The surface we are looking at is an exposed beta strand with a helix lying beside it. It belongs to our target, a bacterial HicB family antitoxin from a type II toxin-antitoxin system, and a 73-residue minibinder covers it.

Here is the target: MNTMTINNHKALITFDSELGLFRGEFIGLNGGADFYADSVDGLNEQGALSLQAFLDVCQEQGISPYQSYSGKFVTRLPKELHQKIAETATAKGISLNQWINETLSREVGFA

And here is the starting binder: MTTRSRIVDLDGRIVSADPSAYPVDTALLIARFDDDGEVVSPVALSIDPDGRFRAVARQDADDPEVVLRRLPR

Co-folded model of the target and the binder:
Amino acid sequence: MNTMTINNHKALITFDSELGLFRGEFIGLNGGADFYADSVDGLNEQGALSLQAFLDVCQEQGISPYQSYSGKFVTRLPKELHQKIAETATAKGISLNQWINETLSREVGFA
Amino acid sequence: MTTRSRIVDLDGRIVSADPSAYPVDTALLIARFDDDGEVVSPVALSIDPDGRFRAVARQDADDPEVVLRRLPR
């Protein structure tokens, strides 16, 4: 997965073979800002244009431009996995929620 | 240079900046105006399936309908 930083915002870059262009999309926006170009300079230019347009729209509407996360979600696990992680957390003297938090934090490099 | 931004329809009329006012795949533009009142670097704008704005800039196209055809209707 290739990424670029444009105006302090991170974007994912892929190649669109149908168009013969690189495609960028910014990560973490409350909506989207996509861009297409055939060079690094073009990607920087088109990405800056797309990002600024998106930010301008958000400012005009009073919309937060960035995705927010509540920290809550629901997942479905195989019953055997659910049992194993619950027993693991108990053996460590912590809640399942805490064990999951610590495990996911290590996996993604979160302090 | 000082710019101002407005959402316009494809006829150039200033329209609501509220994404809930539009169906999915509505084709819009964000137009920036310089100090002389000229449009600078308009960018295609659409409503994605989640009802949020999606801006798209494409090096090889100035036609917003060409740019926006990559979005679902």

The binder's fourth strand pairs, backbone to backbone, with target Gly32, Asp34 and Tyr36, while its sheet rests against the target helix around Ala53 and Val57. Every structure and outcome you will meet is a computed prediction, untested by experiment.

## Mutant 1: R6L, A55K, Q59M, R70E

We begin with R6L, A55K, Q59M and R70E, and predicted binding is sharply reduced. Binder Arg6 and Arg70 lose the charges that paired with target acids, Gln59 loses its polar side chain, and lysine replaces the small Ala55 beside target Phe54. Burying that charge could be costly, but the mutant cannot be placed reliably, so we cannot single out a cause.

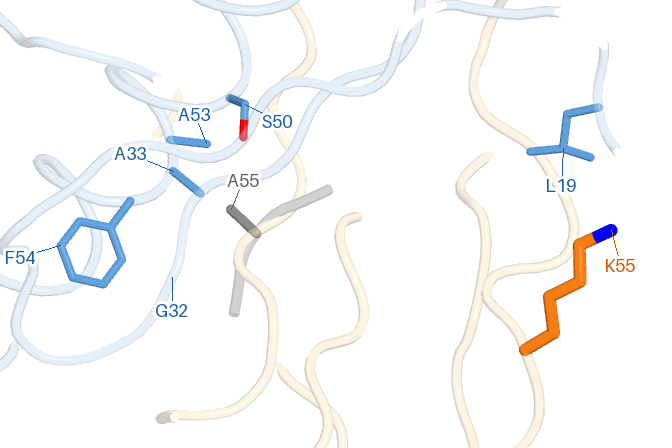
A55K overlaid on the earlier pose, with the old side chain gray, the new one orange, and target residues including Ser50, Ala53 and Phe54 blue. The close-ups each come from a single predicted structure, whose polar contacts are dashed; the text counts only contacts that most of the models share.

## Mutant 2: V56T

Back on the starting design, V56T is predicted to be harmless, though no improvement. On the pairing strand, threonine keeps valine's contacts with target Asp34 and Tyr36 and adds a hydrogen bond to Asp34. Losses elsewhere, including binder Ser5's bond to target Asp56, may offset that. We keep valine.

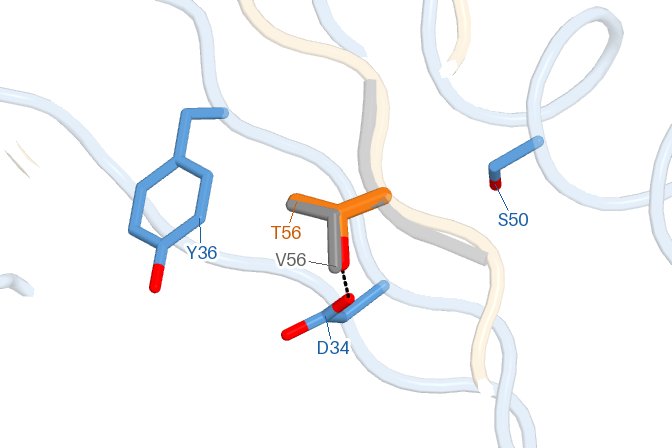
V56T with target Asp34, Tyr36 and Ser50.

## Mutant 3: R70N

With R70N, in the binder's helix, predicted binding is essentially unchanged. Arginine forms salt bridges with target Asp16 and Glu18 and leans on Leu19, whereas asparagine only grazes Leu19. Those bridges therefore seem dispensable. The starting design remains the best design so far.

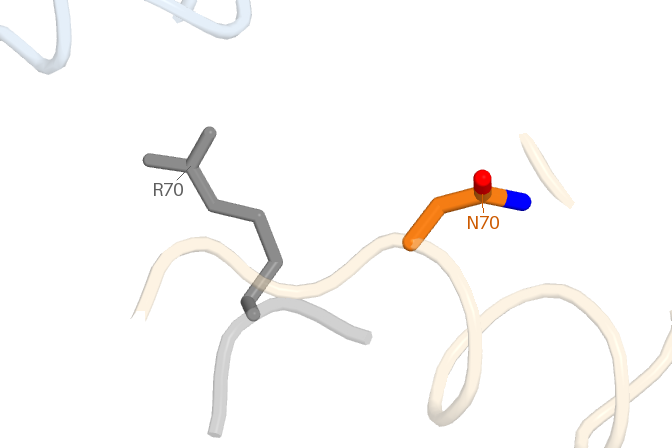
R70N, with the old binder overlaid on the new pose and no target residue near enough to draw.

## Mutant 4: I30Y, A55L, A57Y, Q59N

Together, I30Y, A55L, A57Y and Q59N are expected to hurt badly. Binder Ile30, Ala55 and Ala57 all face the target helix, and all grow, while Gln59, which bonds to target Asp38, is shortened. Crowding is a reasonable guess, but there is no trustworthy pose to check it against.

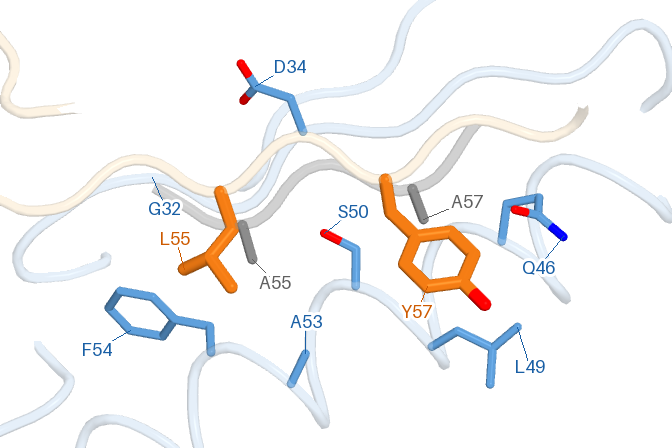
A57Y and A55L among target residues including Gln46, Leu49, Ser50 and Phe54.

## Mutant 5: D18E

The predicted effect of D18E is neutral. This binder loop residue keeps its charge and gains a little length, but either acid merely brushes target Gln61. We leave the substitution behind.

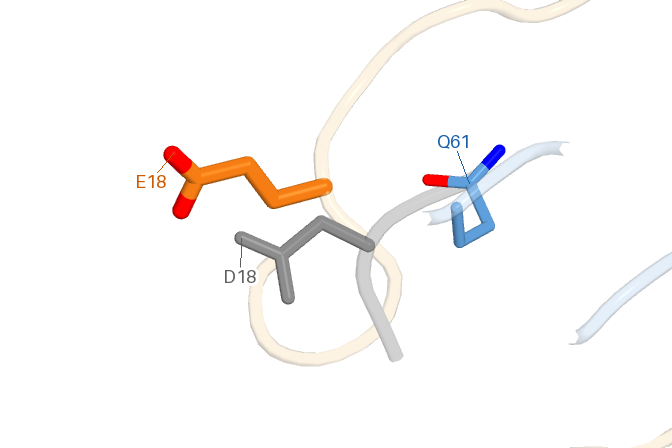
D18E beside target Gln61.

## Mutant 6: R54V

R54V is predicted to be very harmful. On the pairing strand, binder Arg54 lies against target Gly32 and forms a salt bridge with Asp34. Valine keeps only the Gly32 contact, and some polar contacts elsewhere disappear too. It does remove a positive charge near target Arg23, but apparently that relief is worth less than what arginine supplies.

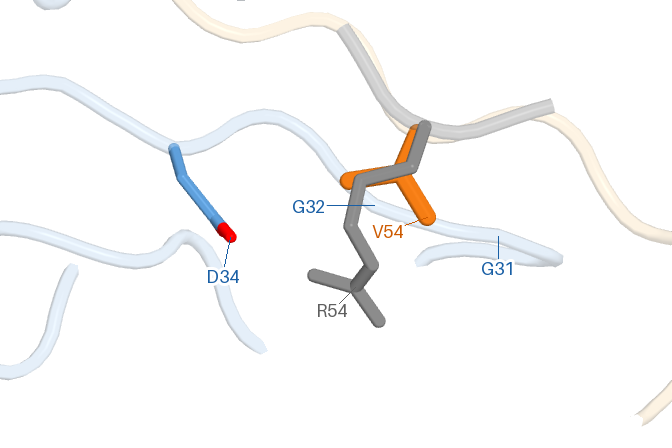
R54V with target Gly31, Gly32 and Asp34.

## Mutant 7: R52D

For R52D, the predicted effect is strongly negative. Binder Arg52, early in the pairing strand, lies along target Asn30 and Gly31 and hydrogen bonds to Asn30 and Gln67. With aspartate, no dependable arrangement emerges. A short acid presumably cannot replace arginine's reach and hydrogen bond donors.

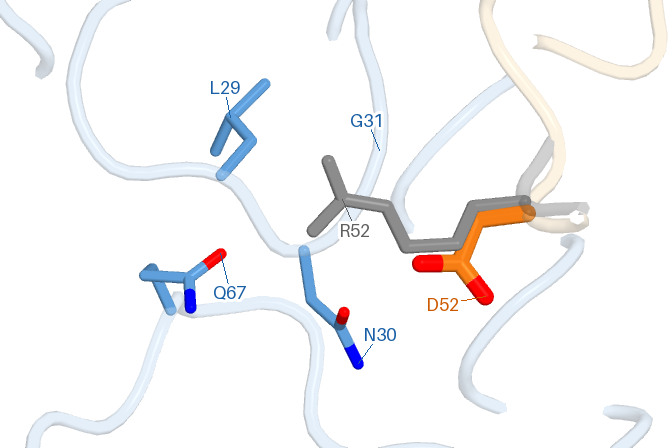
R52D overlaid on the earlier pose, near target Leu29, Asn30, Gly31 and Gln67.

## Mutant 8: R13E, V56T, Q59A, R70L

Combine R13E, V56T, Q59A and R70L, and predicted binding is greatly reduced, with the binder's placement uncertain. Binder Arg13 had no steady contact, and positions 56 and 70 each tolerated a change earlier. Suspicion falls on Q59A, which removes a side chain reaching target Ala37, Asp38 and Gln46, although this mutant does not isolate it.

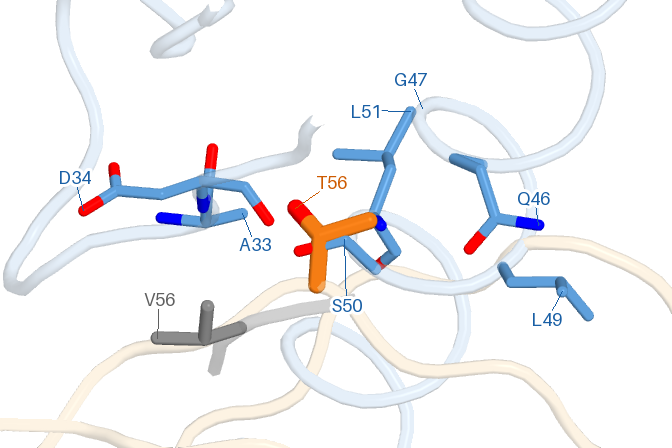
V56T overlaid on the earlier pose, with target residues including Ala33, Asp34 and Ser50.

## Mutant 9: F53W

F53W is expected to help. Binder Phe53 pairs its backbone with target Gly32 and rests its ring on Val57. Tryptophan does the same, while also reaching target Phe54 and hydrogen bonding to Gln61. Its larger ring, with an NH donor, plausibly suits this partly greasy, partly polar end of the helix. This becomes the best design so far.

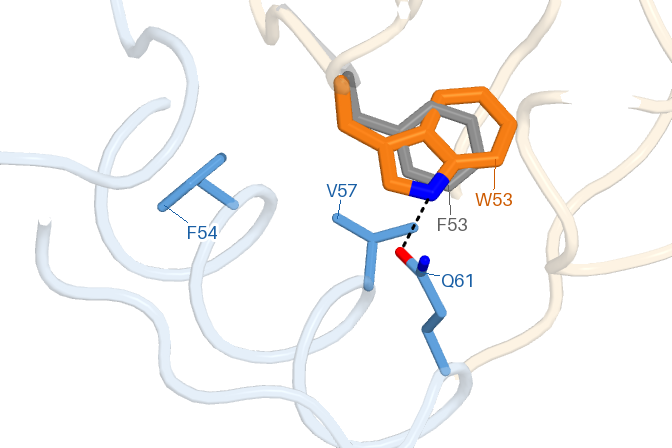
F53W against target Phe54, Val57 and Gln61.

## Mutant 10: S46T

Adding S46T to that design has a positive predicted effect. Neither side chain, on the binder's third strand, steadily touches the target, so the contacts do not explain it. Threonine's preference for strands might steady the sheet. We now carry both F53W and S46T forward.

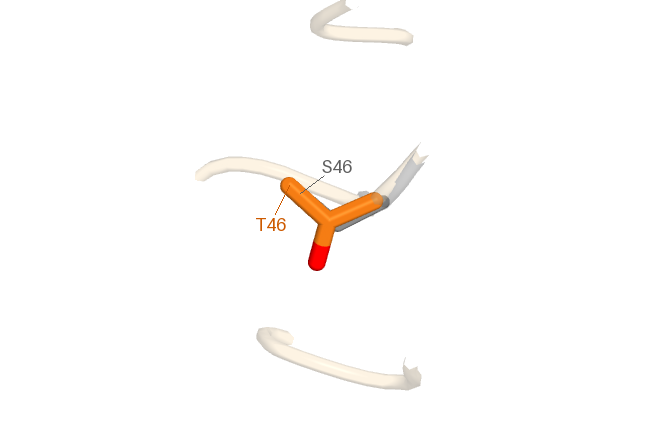
S46T, with no target residue close enough to show.

## Mutant 11: R52Q

R52Q is expected to hurt a great deal. In the best design so far, binder Arg52 contacts only target Gly31, yet with glutamine the complex has no convincing geometry. That modest contact hardly explains the drop. Since both an acid and a neutral amide fare poorly here, positive charge or length may matter.

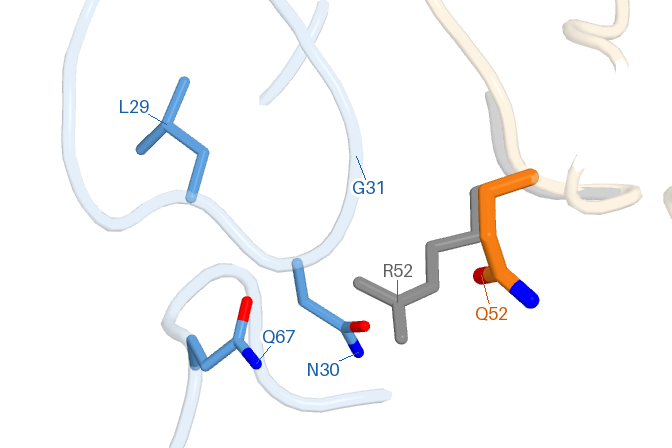
R52Q overlaid on the earlier pose, beside target Leu29, Asn30, Gly31 and Gln67.

## Mutant 12: W53F, V56T, D60N, D63A

The set W53F, V56T, D60N and D63A is predicted to be very harmful. Phenylalanine keeps target Val57 and reaches Ile63, but gives up Phe54 and the Gln61 hydrogen bond. Binder Thr56 again bonds to target Asp34, and the binder's two loop acids had little or no contact to lose. Either strand substitution could contribute, but we cannot separate the four.

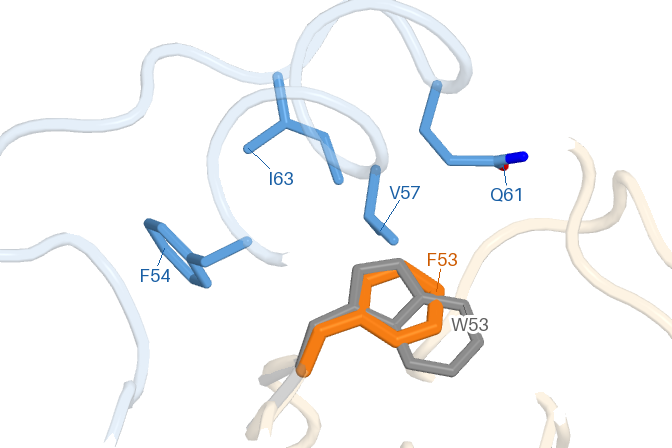
W53F with target Phe54, Val57, Gln61 and Ile63.

## Mutant 13: I30L, D48N, A55F, A57L

With I30L, D48N, A55F and A57L, predicted binding is much reduced. The strand pairing survives, and binder Phe55 touches more of the target helix than alanine did, while Leu57 trades target Gln46 for Leu49. Binder Asn48 only skims the surface. However, binder Ser5 and Ile7 lose their hold on the helix, and Leu30 lacks the old contact with target Ala53. Perhaps the added bulk props sheet and helix apart.

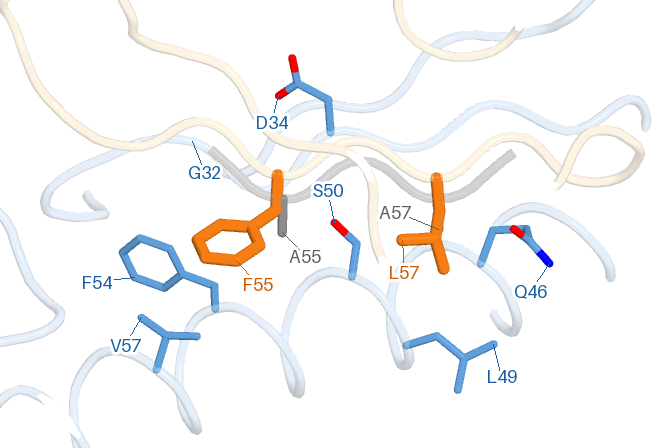
A55F and A57L amid target residues including Leu49, Ser50, Phe54 and Val57.

## Mutant 14: V56T

Now V56T comes alone, on the design carrying F53W and S46T, and the predicted effect is strongly negative. Threonine still touches target Tyr36 and bonds to Asp34, but binder Trp53 loses its bond to target Gln61, and binder Ile30 and Arg58 slip off target Val57 and Leu19, respectively. The same local chemistry was harmless earlier, so the cost seems to depend on the surrounding sequence.

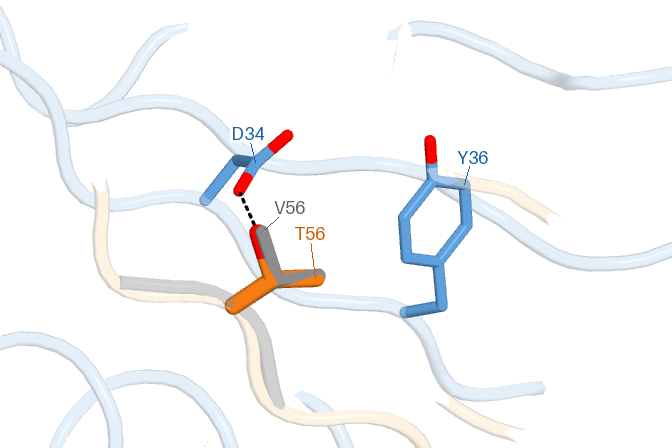
V56T next to target Asp34 and Tyr36.

## Mutant 15: P42A, W53F, E65V, V67Y

With P42A, W53F, E65V and V67Y, predicted binding is improved, and all four enter the best design so far. Binder Phe53 rests against target Val57 and Gln61, without tryptophan's side-chain hydrogen bond or its contact with Phe54. Binder position 42, in the third strand, and positions 65 and 67, in the helix, have no steady target contact before or after. The contacts leave this gain unexplained, though an effect on the binder's own fold is possible.

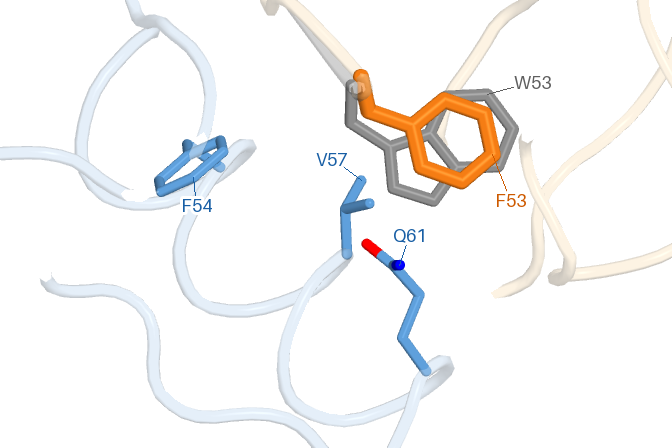
W53F alongside target Phe54, Val57 and Gln61.

## Mutant 16: A17M, I30F, F53Y, R54T

A17M, I30F, F53Y and R54T are together expected to hurt severely, and no reliable complex emerges. The first three enlarge side chains facing the target helix around Val57 and Glu60. R54T removes the charge that paired with target Asp34, echoing R54V, although crowding could contribute as well.

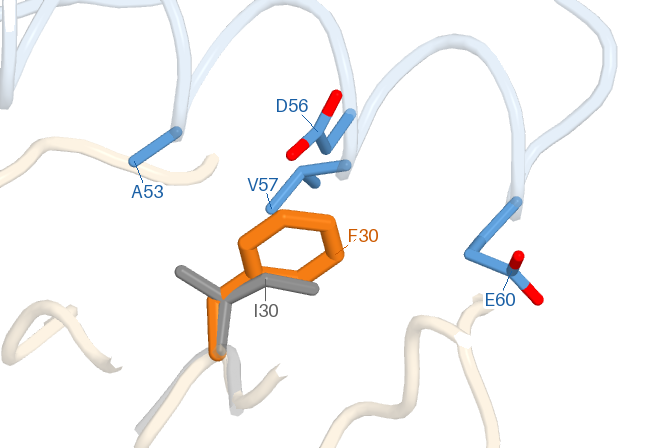
I30F overlaid on the earlier pose, with target Ala53, Asp56, Val57 and Glu60.

## What the predictions favor

The best design overall is mutant 15, with a confidently modelled interface and predicted binding far better than at the start. It carries P42A, S46T, E65V and V67Y, with position 53 back to phenylalanine. Notice that none of the retained substitutions steadily touches the target.

Here is its sequence: MTTRSRIVDLDGRIVSADPSAYPVDTALLIARFDDDGEVVSAVALTIDPDGRFRAVARQDADDPVVYLRRLPR

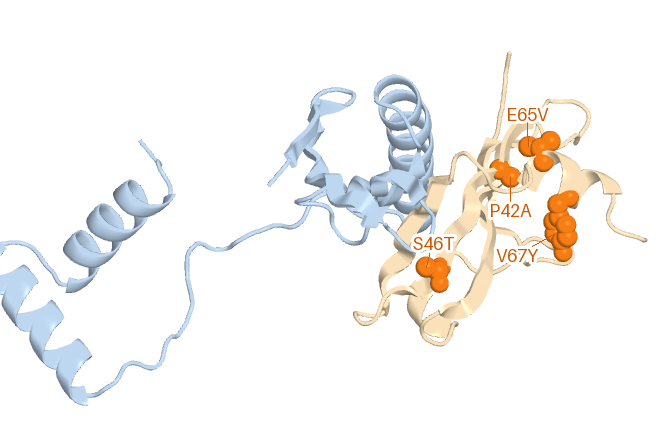
The whole final complex, with the target pale blue, the binder pale orange, and side chains that differ from the start as orange spheres.

So what does this target want? The predictions favor a binder strand running from Arg52 into the loop at Gln59, paired with the target's exposed backbone. Along it, they favor arginine at 52 beside target Asn30 and Gly31, arginine at 54 opposite target Asp34, and phenylalanine or tryptophan at 53 against target Val57. Valine is the safer choice at binder position 56. Small alanines at 55 and 57 and a hydrogen-bonding glutamine at 59 also look preferable, though that evidence comes only from combined substitutions.

Around this strand, binder Ile30, Val43 and Leu45 give the target helix a hydrophobic cover, while binder Arg4, Arg6 and Arg32 meet its acids, Asp56 and Glu60. The predictions argue against replacing the arginines at 52 and 54 and, more tentatively, against putting bulk or charge where the binder's alanines meet the helix.